Interviewer: The target is an SMI1/KNR4 family protein from Streptomyces.

Target sequence: MADPTRSAWFNRMTATGLTVSGDPAPVGVPSVIEAMQSVANWEVQPVAEVPLSHPEALQEVDRQWYTQATHNGLFGEGNSFLLSISGSGSSAFGWVVVKWVPGAELAPRLARAEEGLDFVAMSMDGRVVCAVTEEEYEYWIVVQHLR

Starting binder sequence: MSDEELREALEELLENPENAEEAFRRAAEALGVEVPPGFPAIFKGIRRAHRFGFDVSGALRAFADYLLGEASEEEVKSALEEALR

Predicted structure:
Amino acid sequence: MADPTRSAWFNRMTATGLTVSGDPAPVGVPSVIEAMQSVANWEVQPVAEVPLSHPEALQEVDRQWYTQATHNGLFGEGNSFLLSISGSGSSAFGWVVVKWVPGAELAPRLARAEEGLDFVAMSMDGRVVCAVTEEEYEYWIVVQHLR
Amino acid sequence: MSDEELREALEELLENPENAEEAFRRAAEALGVEVPPGFPAIFKGIRRAHRFGFDVSGALRAFADYLLGEASEEEVKSALEEALR
């Protein structure tokens, strides 16, 4: 039976234009909570920053995030990766397997909701986390190598 | 700064993770407490943790203890690490 909160969360994810797979997340990869911990660590440095004042900030966040994700090996077969977006109870929903496709708009579409654009993504092998956070004056693109 | 303004800054620090750094700076200025150069990074980590849904209240309380001379910079760092567990 579908949980209404999970359904609303899932609908937000599909609105991004990503392909949402019905496949189960791989076993043995770090949890969403572990990925969030790696990004929240106070020693974290962003690999890229986009000022909030940038005239096309959210589009630039997507561009920078995609570039960093590609460079750091986030995307697996068919551009697949694991995603968790902001929302009530999101840490309990776990990873969702998604695919990046042309026309996807992750940051701009997530930013339309009150929950905000913050998200964590992980490679299918659990080796890398790519995330976006909204800081006081800029958006951060964060890459963490977990293994 | 009036006593009421200091009280408001301390309440903001403890209750509003999104604005905790600014509240801390206002309270520190009013109390004449020096802000360690590492604290901005710790506040940013707290903000990220809060946005991901972690309970950061213990870390914010550690900052208040620092202002009162009851916690060290290292104890504040440890409180953030504890909040992330």
């Amino acid at each position: 039976m579908a949980d209404p909160t999970r359904s609303a969360w899932f609908n937000r994810m599909t609105a991004t234009g990503l392909t949402v797979s019905g496949d189960p997340a791989p076993v043995g990869v770090p949890s969403v909570i572990e990925a969030m911990q790696s990004v929240a660590n106070w020693e974290v440095q962003p690999v890229a920053e986009v000022p909030l004042s940038h005239p096309e900030a959210l589009q630039e966040v997507d561009r920078q995030w995609y570039t960093q994700a590609t460079h750091n090996g986030l995307f697996g077969e068919g551009n697949s990766f694991l995603l968790s977006i902001s929302g009530s109870g999101s840490s309990a929903f776990g990873w969702v397997v998604v695919k990046w496709v042309p026309g996807a708009e992750l940051a701009p579409r997530l930013a339309r909701a009150e929950e905000g654009l913050d998200f964590v993504a992980m490679s299918m092998d659990g080796r890398v986390v790519c995330a976006v956070t909204e800081e006081e004056y800029e958006y951060w693109i964060v890459v963490q190598h977990l293994r | 700064m009036s006593d009421e303004e200091l009280r408001e800054a301390l309440e903001e620090l403890l209750e509003n993770p999104e604005n905790a750094e600014e509240a801390f700076r206002r309270a520190a200025e009013a109390l004449g407490v020096e802000v360690p150069p590492g604290f901005p990074a710790i506040f940013k980590g707290i903000r990220r943790a809060h946005r991901f849904g972690f309970d950061v209240s213990g870390a914010l309380r550690a900052f208040a203890d620092y202002l009162l001379g009851e916690a060290s910079e290292e104890e504040v760092k440890s409180a953030l690490e504890e909040a992330l567990r």

Designer: Every structure and binding effect discussed here is computed, not measured.

Interviewer: Take the binder's alanine 49 to phenylalanine and phenylalanine 54 to tyrosine. Is the predicted effect enhancing, neutral or detrimental?

Designer: Neutral, so the start remains the working design. Phe49, on helix 3, reaches target Ile33, Met36 and Gln37, which the loop residue Phe54 used to cover. Tyr54 lies against target Ile33 and Ser91 in a shifted pose. One ring seems to take over the other's job.

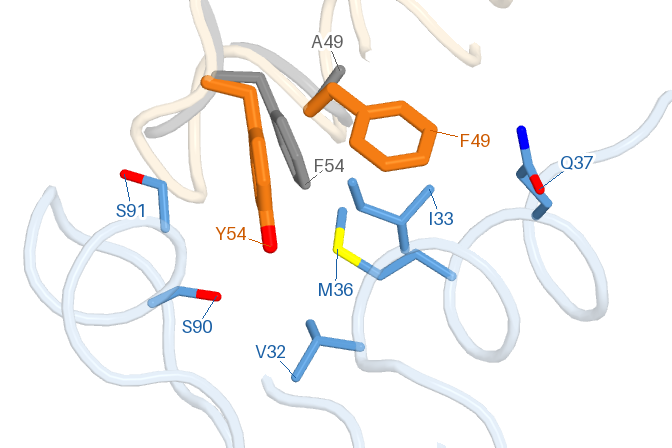
Alanine 49 to phenylalanine and phenylalanine 54 to tyrosine near target Ile33, Met36 and Ser91, with old side chains gray, new ones orange and target residues blue. In every panel, a dashed line is a polar contact in that particular model; some don't hold up in repeat predictions, and the text doesn't count them.

Interviewer: With arginine 51 to aspartate and lysine 77 to leucine, does predicted binding go down?

Designer: Yes, sharply, and no reliable pose emerges. Arg51 forms salt bridges with target Asp118 and Glu134, which aspartate would probably repel. Lys77, on helix 5, rests against target Trp42, so its replacement may also contribute.

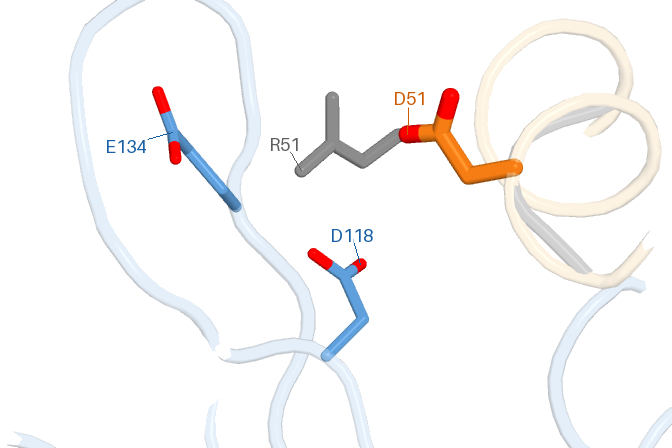
Arginine 51 to aspartate, overlaid on the earlier pose beside target Asp118 and Glu134.

Interviewer: How would isoleucine 42 to leucine, arginine 48 to phenylalanine and arginine 85 to phenylalanine change modelled engagement?

Designer: They weaken it greatly. Arg48 hydrogen-bonds to the backbone of target Val39 and Asn41 and pairs with target Glu135. Phenylalanine can do neither, and settles against target Met36, Val39 and Val120 as the binder shifts. Leu42 loses target Trp42, while Phe85 finds target Glu34. The added nonpolar contact apparently cannot replace the polar anchoring.

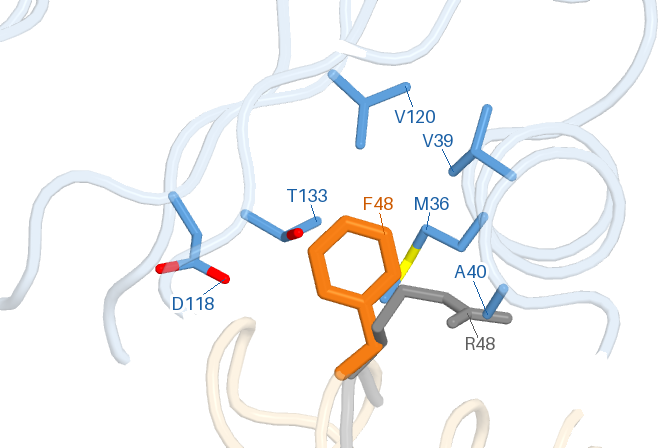
Arginine 48 to phenylalanine near target Met36, Val39, Val120 and Thr133.

Interviewer: Does the mutant with asparagine 19 to serine, glutamate 22 to arginine and phenylalanine 63 to leucine retain less predicted affinity?

Designer: No, it holds more and becomes the working design. Position 22, on helix 2, goes from no stable contact to a salt bridge with target Glu136. Positions 19 and 63 stay off the interface, so the charge reversal is the likeliest cause, though it is not isolated.

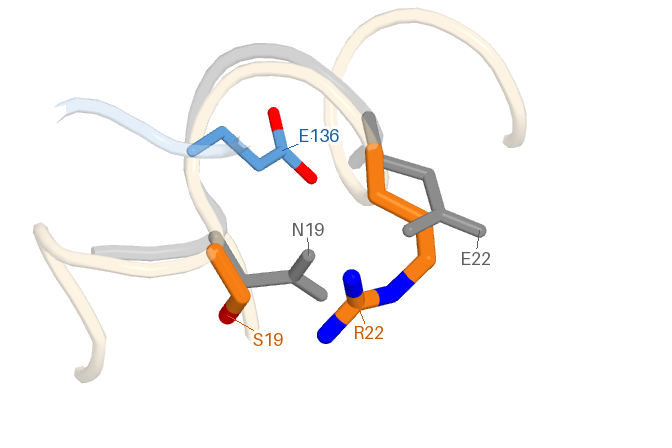
Glutamate 22 to arginine and asparagine 19 to serine, with target Glu136.

Interviewer: Say whether phenylalanine 52 to leucine with phenylalanine 54 to tyrosine raises predicted binding.

Designer: It doesn't; it lowers it steeply, leaving the pose uncertain. Phe52 sits against target Met36, Val39, Val120 and Thr133, a largely nonpolar patch that leucine may fill poorly. Tyr54 was tolerated earlier, but alongside Phe49, so it cannot be cleared.

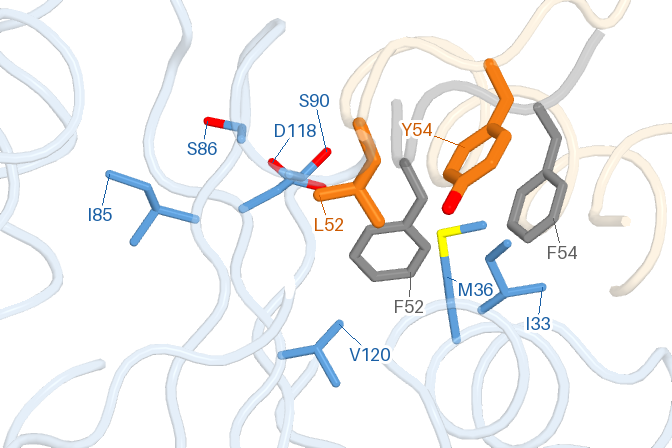
Phenylalanine 52 to leucine and phenylalanine 54 to tyrosine near target Ile33, Met36 and Val120.

Interviewer: Should a mutant with arginine 47 to histidine, arginine 48 to lysine and arginine 51 to histidine bind worse than the working design?

Designer: Yes, far worse by prediction, with no dependable pose. These helix 3 arginines engage target Asp118, Glu134 and Glu135. Histidine is shorter and mostly uncharged, and lysine offers fewer hydrogen-bond donors, so the polar network probably unravels.

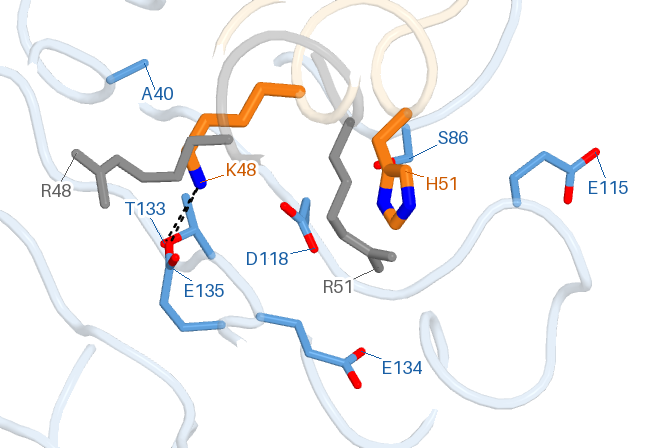
Arginine 48 to lysine and arginine 51 to histidine near target Asp118, Glu134 and Glu135.

Interviewer: Classify the predicted effect of arginine 47 to glutamine, arginine 48 to histidine and phenylalanine 54 to tryptophan.

Designer: Strongly detrimental. Gln47 drops the hydrogen bond to the backbone of target Glu134, and His48 keeps only packing against target Ala40 and Thr133. Trp54 extends to target Ser90 and Ser91. The pose moves, and even the binder's unchanged Arg51 loses its salt bridge to target Glu134.

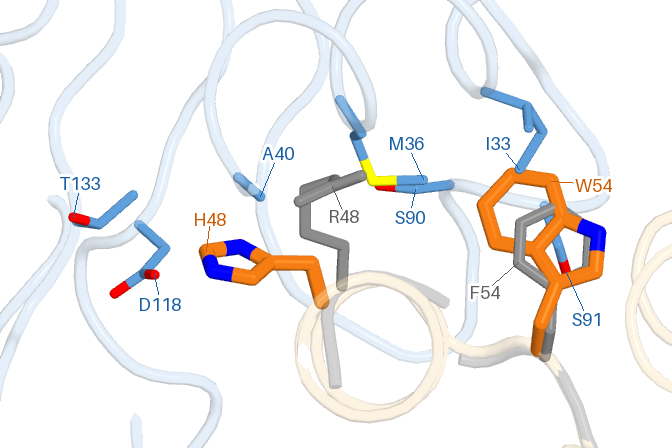
Arginine 48 to histidine and phenylalanine 54 to tryptophan near target Ile33, Ala40, Ser91 and Thr133.

Interviewer: After glycine 45 to proline, arginine 47 to lysine and glutamate 81 to arginine, does computed binding fall?

Designer: Yes, a long way. Pro45 meets target Ala40, but proline may distort helix 3. Lys47 loses target Glu134 and Glu135, and Arg81 makes no lasting contact. The binder shifts, and its Arg48 gives up the hydrogen bond to target Asn41.

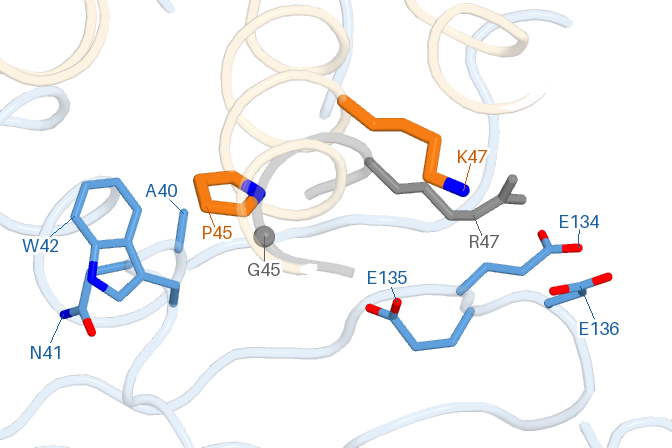
Arginine 47 to lysine and glycine 45 to proline near target Ala40, Trp42, Glu134 and Glu135.

Interviewer: What do glycine 45 to alanine and leucine 84 to isoleucine do to predicted engagement?

Designer: They strengthen it, and both enter the working design. Gly45 only grazed the target, whereas Ala45 packs against target Trp42, as the binder's Ala41 and Glu81 now do. Ile84 keeps leucine's contacts with target Gln37 and Ala40. Alanine plausibly fills a small gap and steadies the helix, though the credit cannot be split.

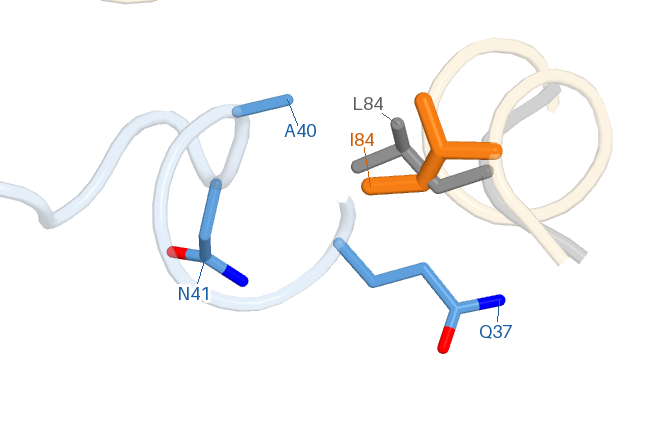
Leucine 84 to isoleucine beside target Gln37, Ala40 and Asn41.

Interviewer: Does arginine 48 to lysine with arginine 51 to lysine leave less predicted affinity?

Designer: Yes, much less, despite preserving the charges. Lys48 still hydrogen-bonds to target Val39 but loses Asn41, Trp140 and the Glu135 salt bridge. Lys51 pairs with target Glu134 but no longer with Asp118. Arginine's broad guanidinium group seems necessary to hold several partners at once.

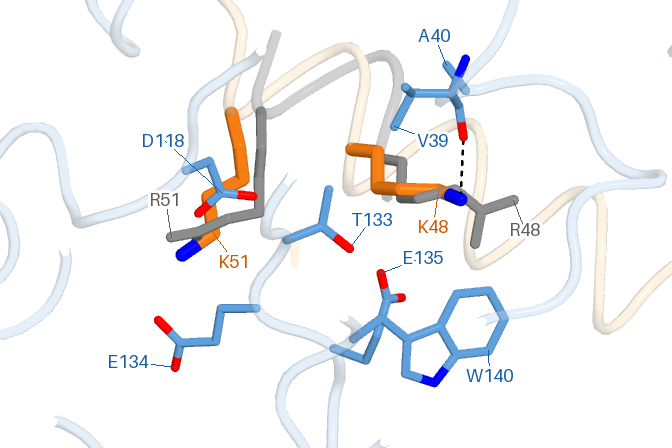
Arginine 48 to lysine and arginine 51 to lysine near target Val39, Asp118, Glu134 and Glu135.

Interviewer: Say whether arginine 48 to serine, phenylalanine 54 to leucine and leucine 80 to methionine raise modelled binding.

Designer: They don't; it drops heavily. Ser48, presumably too short for arginine's polar partners, touches only target Met36. Leu54 trades target Met36 for Ser91, and Met80 leaves target Trp42. In the altered pose, the binder's Arg47 pairs with target Glu135, evidently without making up the loss.

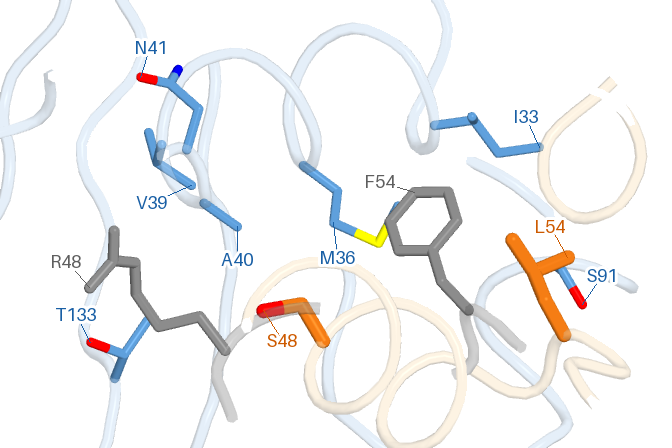
Arginine 48 to serine and phenylalanine 54 to leucine near target Ile33, Met36 and Ser91.

Interviewer: In deciding what to keep, should we expect worse binding from proline 40 to leucine, arginine 51 to lysine and phenylalanine 52 to aspartate?

Designer: Yes, far worse is predicted, and the binder cannot be placed reliably. Pro40 has no stable target contact to lose. Aspartate at 52 would put a charge on the nonpolar patch, probably at a heavy cost, while Lys51 may again weaken the hold on target Asp118.

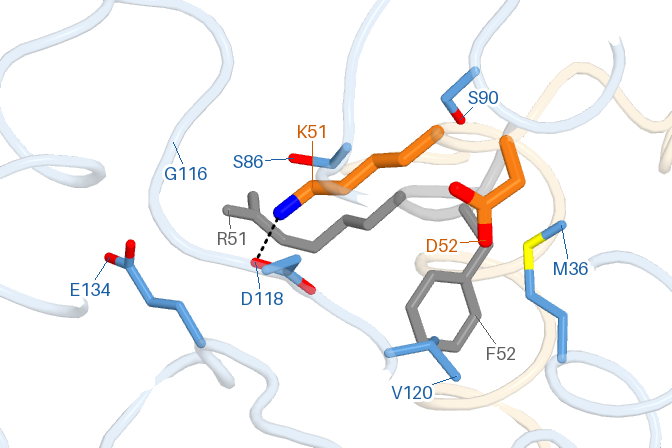
Phenylalanine 52 to aspartate and arginine 51 to lysine near target Met36, Asp118, Val120 and Glu134.

Interviewer: Are phenylalanine 52 to valine and arginine 85 to glutamate predicted to be enhancing, neutral or detrimental?

Designer: Severely detrimental. Val52 keeps target Met36 but loses Val39, Val120 and Thr133. Position 85 merely brushes target Gln37 either way, although its charge flips. That suggests the patch needs a large side chain as well as a nonpolar one.

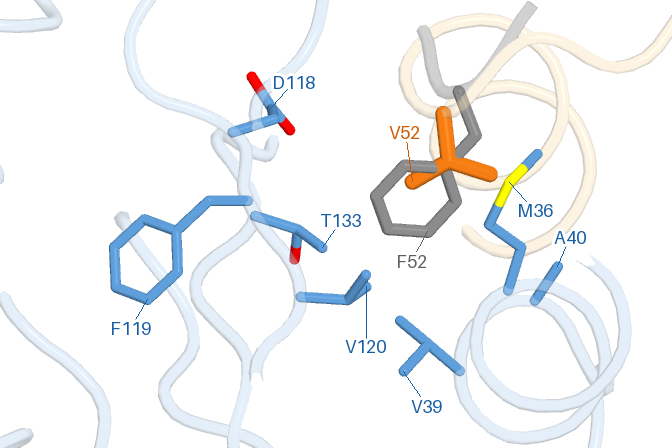
Phenylalanine 52 to valine near target Met36, Val39, Val120 and Thr133.

Interviewer: With alanine 41 to leucine, arginine 51 to serine and phenylalanine 52 to aspartate, is predicted binding going down?

Designer: Yes, drastically, with no trustworthy pose. Serine cannot form Arg51's salt bridges, and aspartate suits Phe52's patch poorly. Those changes could hide whatever Leu41 does where alanine touched target Trp42.

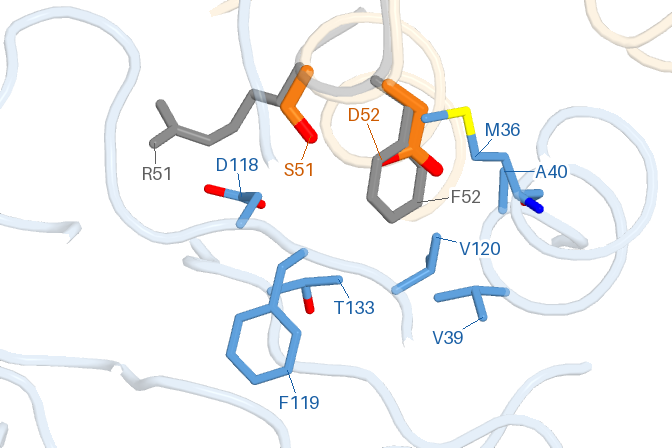
Phenylalanine 52 to aspartate and arginine 51 to serine, overlaid on the earlier pose near target Met36, Asp118 and Val120.

Interviewer: How would glycine 38 to valine, lysine 77 to valine and arginine 85 to glutamine change computed engagement?

Designer: They strengthen it, and this mutant becomes the working design. Val38 gains contact with target Trp42, and Val77 keeps lysine's contact with that ring, though the binder's Ala41 and Glu81 no longer pack there. Gln85 stays marginal. A more nonpolar surround for the tryptophan is a plausible explanation.

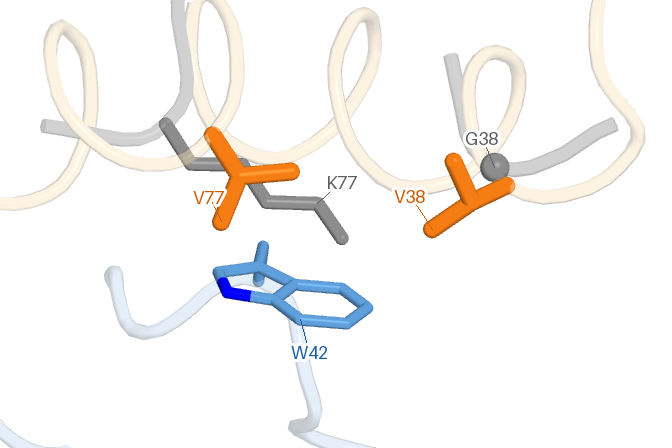
Lysine 77 to valine and glycine 38 to valine beside target Trp42.

Interviewer: Does the mutant with leucine 68 to glutamate and glutamine 85 to arginine retain less predicted affinity?

Designer: No, about the same, so the working design stands. Position 68, on helix 4, stays off the interface, and position 85 only skims target Gln37 with either side chain.

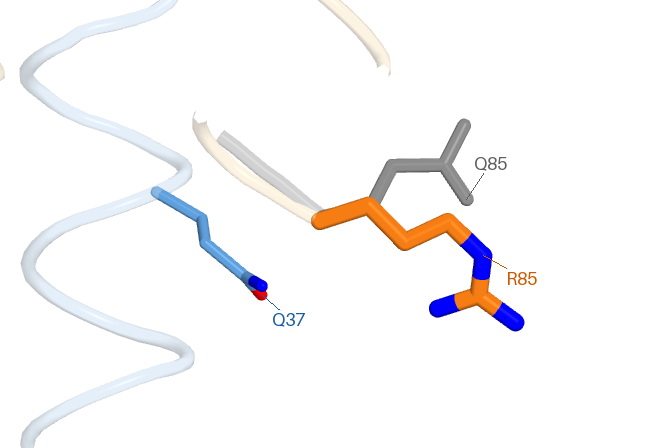
Glutamine 85 to arginine beside target Gln37.

Interviewer: Which design is best overall?

Designer: The working design, predicted to bind far better than the start, with a confident interface. It carries Ser19, Arg22, Val38, Ala45, Leu63, Val77, Ile84 and Gln85.

Final sequence: MSDEELREALEELLENPESAERAFRRAAEALGVEVPPVFPAIFKAIRRAHRFGFDVSGALRALADYLLGEASEEEVVSALEEAIQ

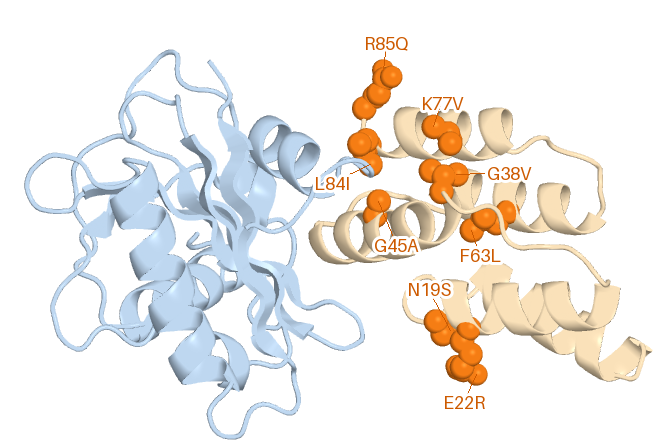
The final complex, with the target pale blue, the binder pale orange and side chains that differ from the start as orange spheres.

Interviewer: What does this target want from a binder?

Designer: The predictions favor arginines on helix 3: Arg48 for the backbone of target Val39 and Asn41 and for Glu135, Arg51 for target Asp118 and Glu134, and Arg47 for the Glu134 backbone. They favor Phe52 on the nonpolar patch around target Val39 and Val120, and an aromatic ring at 54 near target Ile33. Target Trp42 suits aliphatic neighbors, here the binder's Val38, Ile42, Ala45, Val77 and Leu80, while Ile84 covers target Ala40. Arg22 may help, but its salt bridge to target Glu136 is not among the final contacts.

They argue against replacing the helix 3 arginines, even with lysine, against shrinking or charging position 52, and probably against proline at 45. Every mutant combines substitutions, so these preferences for individual positions remain inferences.